The target is a protein containing the C-terminal domain of condensin complex subunit 1, with this sequence: MSMGDEPLYPIAVLIDELKNDDIQLRLNSIRRLLTIARALGEERTRKELIPFLSENNDDDDEVLLAMAEELGVFIPYVGGVEHAHVLLPPLETLCTVEETCVRDKAVESLCRIGSQMRESDLVDWFIPLVKRLAAGEWFTARVSACGLFHIAYPSASEMLKTELRSIYSQLCQDDMPMVRRSAATNLGKFAATVEPAHLKTDVMSIFEDLTQDVGNLNVDEMKNGEEGWIVVGVDAS

We start from a 68-residue minibinder: SLEDMSIEELRELAERETDDPSVESVMRFNDDFLAEYGGDVGSPATKHMNAFVARYLRRLLRRARRRR

A model of the two together, with the target as the first chain:
């Protein structure tokens, strides 16, 4: 019988390497995720590797950045677009972390994955993810959510579309200036997906809120958008 | 415990326990935020920023301690 002889040790080896004190070794392991996934096959990648990554997200920001980047191209390795939704949980977590470069990469990867997902999977998995981030306790989650609406909105029902526009308006009035800046930055992409009938009523309200806030944010925009903490080594390399 | 420490205590402890440049970066980010928006100490934004910085410093300390 040809069962049970596949290497379980690719996961065990990855676990051991990610416990290593040397960040370079941990980075090398993350950069090999595609190779590990190929060796596991798509089913074990979905059922073992991806859940492990979702649970092992407390690492240095350089490693998290690499993980966010690698996951963005993982659809073939989990079995194609019909399984793409399994990639969302680890990326959702990375959207909440403190380091801006990690969050930006996680959002970029989610947009890449979401643009390939089936419409039913966007409704069942992607839209709920965006709503969780937009309601996140920490401003970092809400910042990330602003960059995902243009992917989520076209597949939503009319009821969900109305809700998503309302949520975006709330993000534009968020207590944290970093969230309001993210909403302003992403408004054009989101508005491009909104039906003409709603642009006059809802998008103009959003635009007016952001225009009122722009003068108050100009110093913040100069400092926080590019001078937040940066993962050393990844930016320089 | 780390949960009971002030931001200044967490900063000093992190500076002793790790060379991670993220400690300096998050403190600079916090200083810039407070200089621009810190005139209302009790505001929701200021309270949220303080909680965020403390959370991240504790996370950096836990990372440093696990490596030992």
């Amino acid at each position: 019988m040809s069962m049970g002889d596949e290497p379980l040790y690719p996961i065990a080896v990855l676990i051991d390497e990610l416990k290593n004190d040397d960040i370079q070794l941990r980075l090398n392991s993350i950069r090999r995720l595609l190779t590990i996934a190929r060796a596991l096959g798509e089913e074990r990648t979905r059922k073992e590797l991806i859940p492990f990554l979702s649970e092992n997200n407390d690492d240095d920001d350089e490693v998290l950045l690499a993980m966010a980047e690698e996951l963005g191209v993982f659809i073939p390795y989990v079995g194609g677009v019909e399984h793409a939704h399994v990639l969302l949980p680890p990326l959702e977590t990375l959207c909440t972390v403190e380091e801006t470069c990690v969050r930006d990469k996680a959002v970029e990867s989610l947009c890449r994955i979401g643009s390939q997902m089936r419409e039913s999977d966007l409704v069942d998995w992607f839209i709920p993810l965006v709503k969780r981030l937009a309601a996140g306790e920490w401003f970092t989650a809400r910042v990330s959510a602003c960059g995902l609406f243009h992917i989520a909105y076209p597949s939503a029902s009319e009821m969900l579309k109305t809700e998503l526009r309302s949520i975006y308006s709330q993000l534009c009035q968020d207590d944290m200036p970093m969230v309001r800046r993210s909403a302003a930055t992403n408004l054009g992409k989101f508005a491009a997906t909104v039906e003409p009938a709603h642009l006059k009523t809802d998008v103009m309200s959003i635009f007016e809120d952001l225009t009122q806030d722009v003068g108050n944010l100009n110093v913040d925009e100069m400092k926080n958008g590019e001078e937040g903490w940066i993962v050393v080594g990844v930016d320089a390399s | 415990s780390l949960e009971d420490m002030s931001i200044e205590e967490l900063r000093e402890l992190a500076e002793r326990e790790t060379d991670d440049p993220s400690v300096e970066s998050v403190m600079r980010f916090n200083d810039d935020f407070l200089a621009e928006y810190g005139g209302d100490v009790g505001s929701p934004a200021t309270k949220h920023m303080n909680a965020f910085v403390a959370r991240y410093l504790r996370r950096l300390l836990r990372r440093a301690r696990r490596r030992r």

The site has an acidic side, with target Asp58 through Glu62 and, nearby, Glu98 and Glu99. It also has a more hydrophobic side, with target Trp138, Phe139, Met176, Pro177 and Met178. The binder's third helix spans both, while its second helix lies against the proline and methionines. Every structure here is a computed model, and every binding outcome is a prediction drawn from those models rather than a measurement.

## Candidate 1: position 67

Relative to the starting design, a binder with glutamine in place of Arg67 is predicted to bind far worse. Near the end of the third helix, this arginine forms a salt bridge with target Asp60, despite lying close to target Arg26. With glutamine, the binder has no reliable placement, which suggests that the attraction outweighs the repulsion. The start remains our working design.

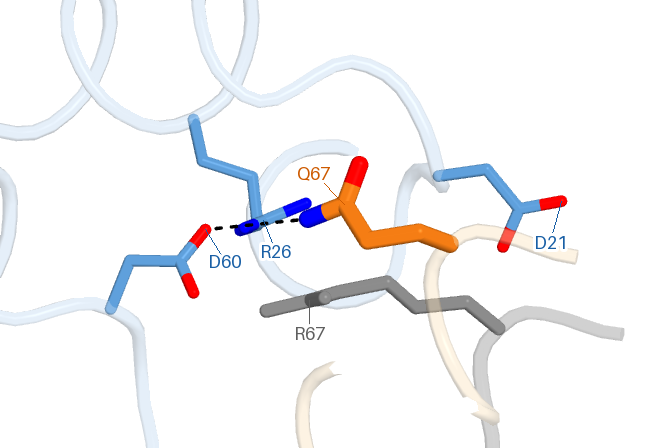
Glutamine (orange) in place of binder Arg67 (gray), with target Asp21, Arg26 and Asp60 in blue. Dashes in these pictures mark polar contacts in a single prediction; only those that persist from model to model count as bonds in the text.

## Candidate 2: position 63

The prediction for serine in place of Arg63 puts it above the working design. This third-helix arginine pairs with target Asp61, rests against Asp60 and hydrogen-bonds to the Asp59 backbone. Serine only grazes that loop, but the binder shifts: its Arg62 takes over target Asp58 from its Arg59, and its Arg55 reaches the backbone of target Thr96. The gain may come from this reseating. We carry Ser63 forward.

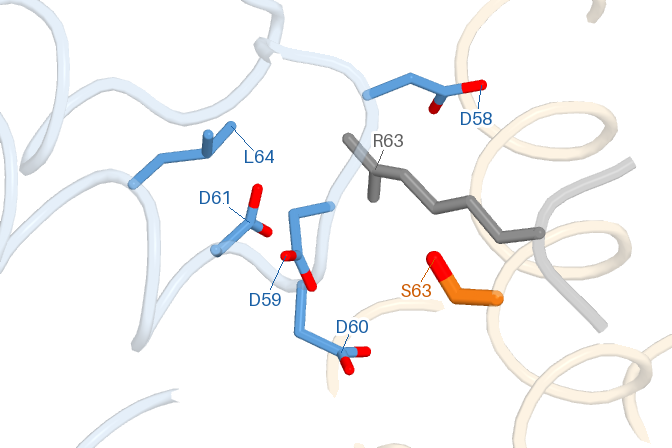
Serine in place of binder Arg63, with target Asp58, Asp59, Asp60 and Asp61.

## Candidate 3: position 25

If we put arginine in place of Ser25, the binder is expected to hold about as strongly. The serine, on the second helix, has no lasting partner. Arginine reaches target Val231, but that contact apparently adds little, and Ser25 stays.

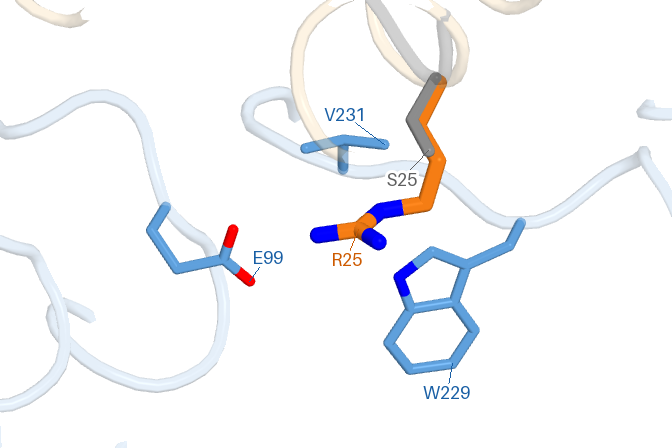
Arginine in place of binder Ser25, with the old binder overlaid on the new pose, beside target Glu99, Trp229 and Val231.

## Candidate 4: positions 33, 55 and 66

For histidine in place of Phe33 and leucine in place of both Arg55 and Arg66, the model predicts greatly impaired binding. The phenylalanine covers target Pro177 and Met178, while the arginines pair with target Glu98 and Asp59 respectively. Histidine is more polar, leucine has no charge, and no convincing complex emerges. We cannot apportion the loss, and keep none of the three.

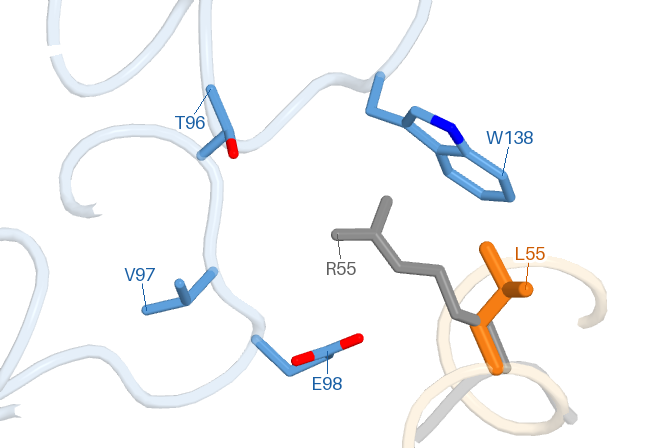
Leucine in place of binder Arg55, overlaid on the earlier pose, with target Thr96, Glu98 and Trp138.

## Candidate 5: position 66

Compared with the working design, the variant with lysine in place of Arg66 is expected to bind much worse. From the end of the third helix, arginine pairs with target Asp59, lies against Arg26 and hydrogen-bonds to the Leu18 backbone. Lysine merely brushes target Asp21 and Asp58, the pose moves, and binder Tyr56 loses its hydrogen bond to target Glu99. Charge alone seems insufficient without arginine's reach and broad hydrogen-bonding tip.

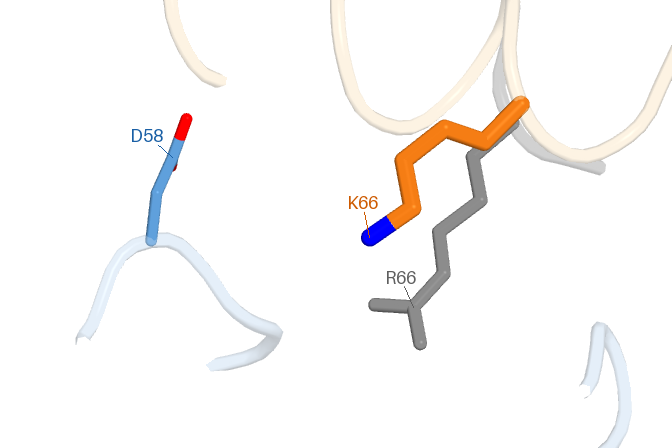
Lysine in place of binder Arg66, with the old binder overlaid on the new pose, beside target Asp58.

## Candidate 6: position 52

Modeling ranks isoleucine in place of Phe52 far below the working design. This third-helix ring nestles among target Glu98, Trp138, Phe139 and Thr140. Isoleucine is also hydrophobic, yet leaves the binder's position uncertain. Its shorter, branched shape probably cannot reproduce the fit of a flat ring.

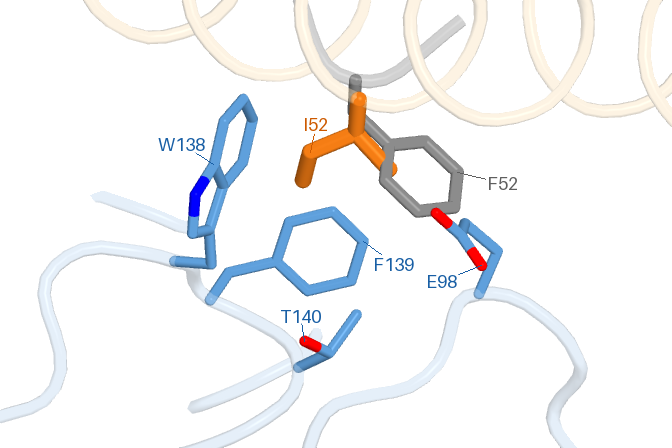
Isoleucine in place of binder Phe52, overlaid on the earlier pose, with target Glu98, Trp138, Phe139 and Thr140.

## Candidate 7: positions 45, 59 and 62

With tyrosine in place of Ala45, glutamine in place of Arg59 and asparagine in place of Arg62, the binder is predicted to hold far less strongly. The alanine skims target Asp175 and Met176. Further along the third helix, Arg59 pairs with target Asp61 and Glu98, and binder Arg62 with target Asp58. The variant has no dependable pose, so lost charge, added bulk or both could be responsible.

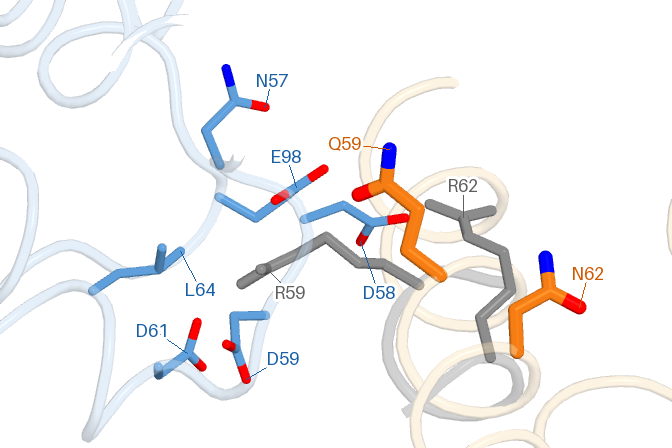
Glutamine in place of binder Arg59 and asparagine in place of Arg62, overlaid on the earlier pose, with target Asp58, Asp59, Asp61 and Glu98.

## Candidate 8: position 37

For threonine in place of Tyr37, the model predicts improved binding. This second-helix tyrosine leans on target Pro177 and hydrogen-bonds to Arg181. Threonine gives up the hydrogen bond but keeps the proline contact, and binder Glu36 now touches that proline too. Perhaps the smaller side chain lets the helix settle more snugly. Thr37 joins Ser63 in the working design.

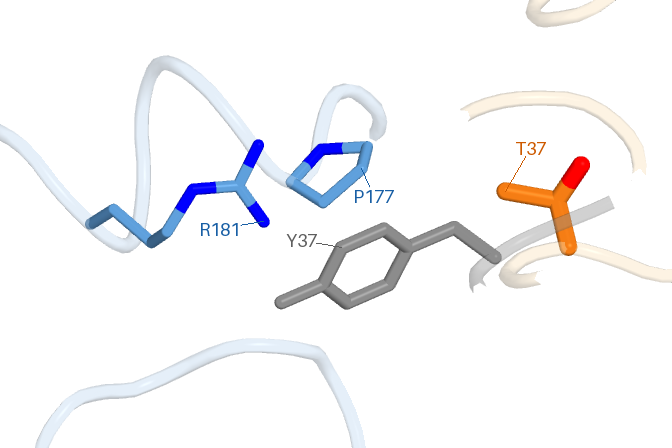
Threonine in place of binder Tyr37, with target Pro177 and Arg181.

## Candidate 9: position 59

Relative to this working design, valine in place of Arg59 is predicted to weaken binding. Arginine bridges target Asp61 and Glu98 and hydrogen-bonds to the Asp59 backbone, whereas valine scarcely reaches Glu98. Binder Arg62 also loses its salt bridge to target Asp58. A short, nonpolar side chain seems poorly suited to these acidic surroundings.

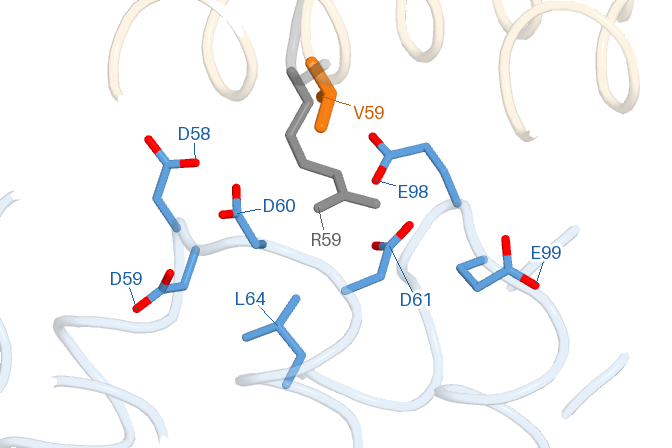
Valine in place of binder Arg59, with target Asp58, Asp59, Asp61 and Glu98.

## Candidate 10: positions 33, 55 and 66

Together, glycine in place of Phe33, glutamate in place of Arg55 and lysine in place of Arg66 fall far below the working design in predicted binding. No trustworthy pose results. Glycine removes the ring covering target Met176, Pro177 and Met178, and glutamate would face a like charge at target Glu98. The lysine was already costly alone, so we cannot tell what the others contribute.

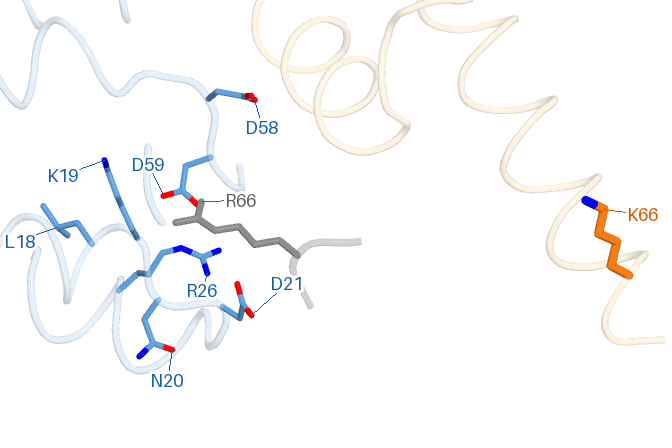
Lysine in place of binder Arg66, overlaid on the earlier pose, with target Leu18, Arg26, Asp58 and Asp59.

## Candidate 11: position 67

If the binder carries valine in place of Arg67, it is expected to bind much less strongly. Valine cannot supply the salt bridge to target Asp60, and the model cannot place the binder with confidence. Polar and nonpolar neutral replacements have now both fared badly, which points to a need for positive charge.

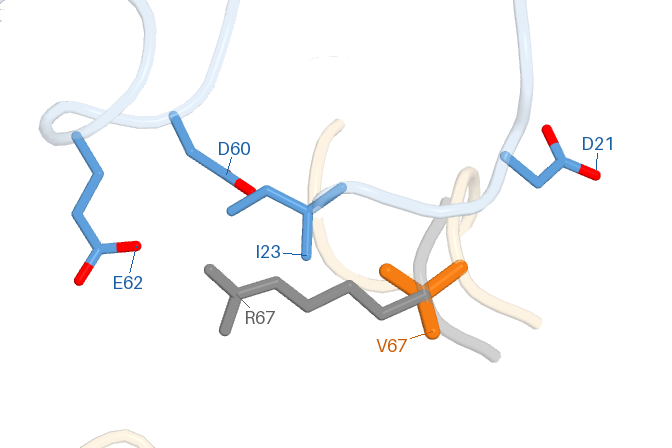
Valine in place of binder Arg67, with target Asp21, Ile23, Asp60 and Glu62.

## Candidate 12: position 52

For histidine in place of Phe52, the computed result is severely impaired binding. Histidine still offers a flat ring to target Trp138 and Phe139, but no clear arrangement emerges. Being smaller and more polar, it presumably fills the phenylalanine's space poorly.

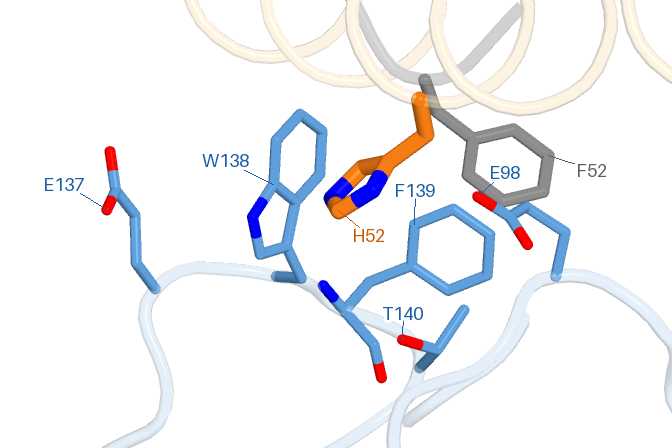
Histidine in place of binder Phe52, overlaid on the earlier pose, with target Glu98, Trp138, Phe139 and Thr140.

## Candidate 13: position 36

Against the working design, the candidate with isoleucine in place of Glu36 is predicted to bind far worse. This second-helix glutamate rests on target Pro177 and forms a salt bridge with Arg181. With isoleucine the pose is unresolved, plausibly because a hydrocarbon side chain cannot replace that charge pairing.

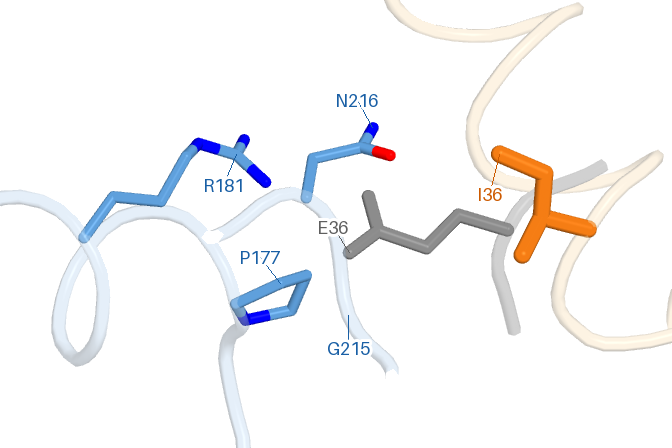
Isoleucine in place of binder Glu36, overlaid on the earlier pose, with target Pro177 and Arg181.

## Candidate 14: position 52

The calculation puts methionine in place of Phe52 far below the working design. Methionine is hydrophobic and flexible, yet gives no well-defined fit where phenylalanine meets target Trp138 and Phe139. Taken with isoleucine and histidine, this suggests that the spot favors a ring that is both aromatic and nonpolar.

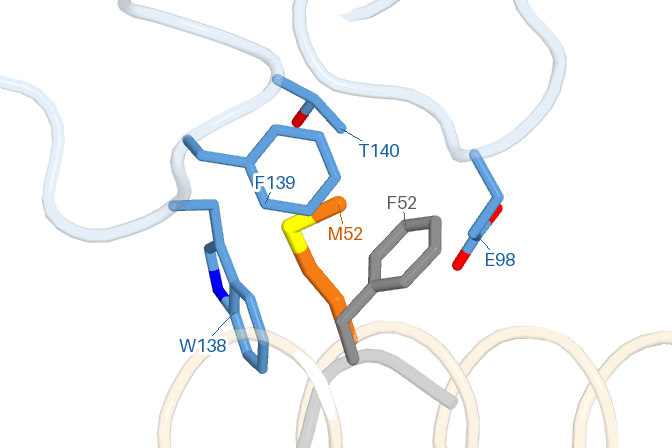
Methionine in place of binder Phe52, overlaid on the earlier pose, with target Glu98, Trp138, Phe139 and Thr140.

## Candidate 15: positions 22, 41 and 59

With lysine in place of Ser22, proline in place of Val41 and histidine in place of Arg59, the binder is predicted to hold more strongly. On the second helix, lysine forms salt bridges with target Asp61 and Glu99, which serine hardly reaches. Histidine gives up arginine's salt bridges, but hydrogen-bonds to target Asp61 and stays against Glu98. Position 41, in a loop, has no persistent target contact before or after.

Meanwhile, binder Arg66 trades its contacts with target Leu18 and Arg26 for salt bridges to Asp58 and Asp60. The new charge pairs may explain the gain, though no substitution is tested alone. All three go forward.

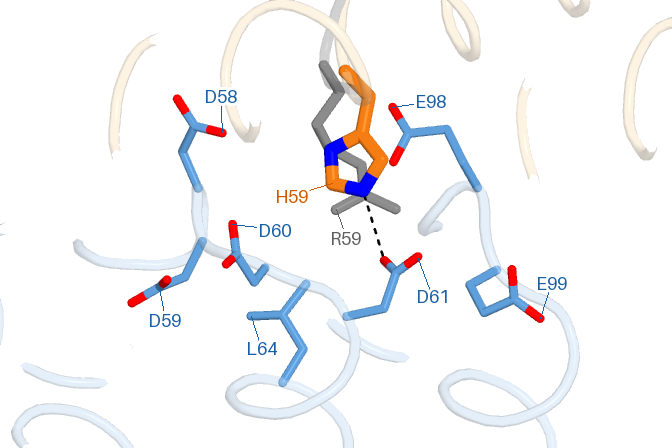
Histidine in place of binder Arg59, with target Asp61, Glu98 and Glu99.

## Candidate 16: position 63

For lysine in place of Ser63, the model predicts essentially unaltered binding. Serine's hydrogen bond to target Asp60 gives way to packing against Asp59 and Asp60, while binder Arg66 returns toward target Leu18 and Arg26. The exchanges appear to balance, so small size is evidently not essential here. We keep Ser63.

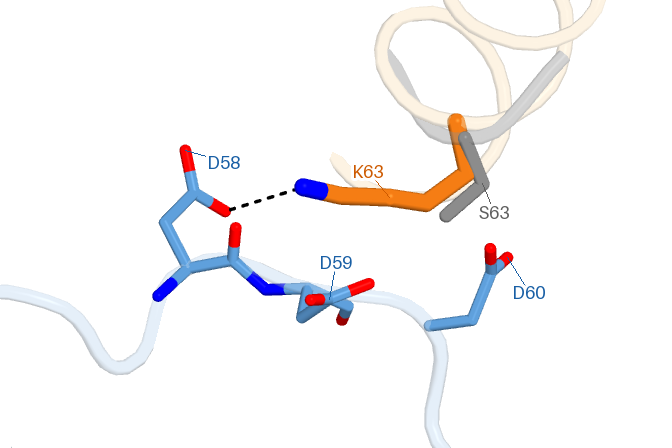
Lysine in place of binder Ser63, with target Asp58, Asp59 and Asp60.

## Candidate 17: positions 48, 59 and 63

Relative to the working design, glutamate in place of His48 with arginine in place of both His59 and Ser63 is expected to weaken binding. On the third helix, glutamate keeps histidine's hydrogen bond to the target Phe139 backbone and gains a salt bridge to Arg142, but loses contact with Trp138. The new arginines pair with the acidic side, while binder Arg66 loses its bridges to target Asp58 and Asp60. The arginines may compete for partners, but the contacts do not settle the cause. We set this candidate aside.

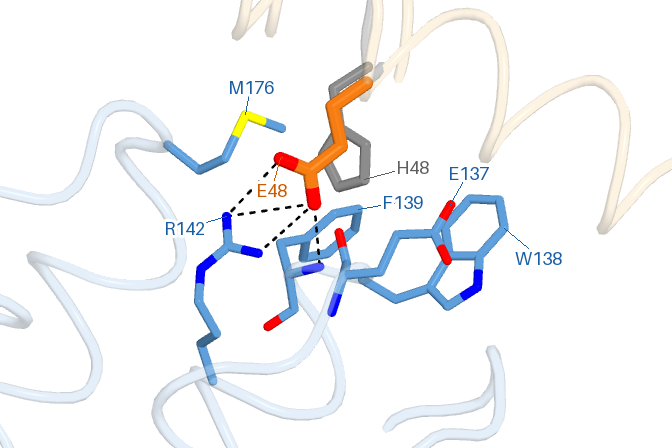
Glutamate in place of binder His48, with target Trp138, Phe139, Arg142 and Met176.

## What the predictions favor

The best design overall is candidate 15, which carries Lys22, Thr37, Pro41, His59 and Ser63 and is predicted to bind far better than the start: SLEDMSIEELRELAERETDDPKVESVMRFNDDFLAETGGDPGSPATKHMNAFVARYLRHLLRSARRRR

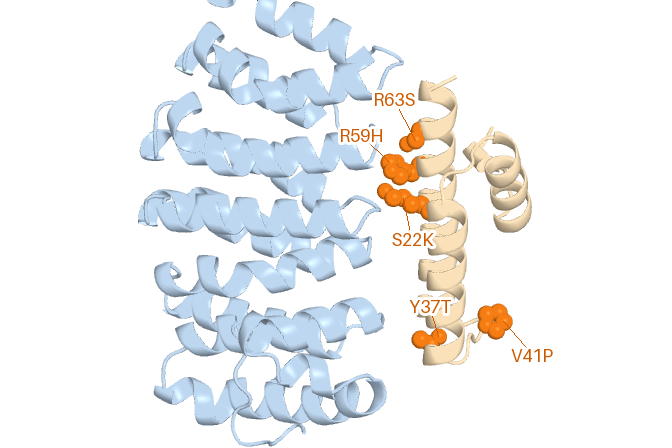
The whole final complex, with the target pale blue, the binder pale orange and side chains that differ from the start as orange spheres.

So what does this target want? On the hydrophobic side, the predictions favor phenylalanine at binder position 52, against target Trp138 and Phe139. Binder Phe29, Phe33 and His48 extend that packing, although none is tested alone. Beside target Pro177 and Arg181, the binder does best with glutamate at 36 and a compact threonine at 37.

On the acidic side, the clearest preference is for arginine at binder positions 66 and 67, with Arg55, Arg62 and Lys22 supplying further modeled salt bridges. Position 59 appears to suit a side chain that can bond to target Asp61, while 63 does better with serine than arginine and tolerates lysine.

The predictions argue against replacing binder Phe52 with a nonaromatic or polar residue, removing the charge at 36 or 67, putting valine at 59, or treating lysine as equivalent to Arg66. They favor charges in particular places, and an extra salt bridge is no guarantee of a better design.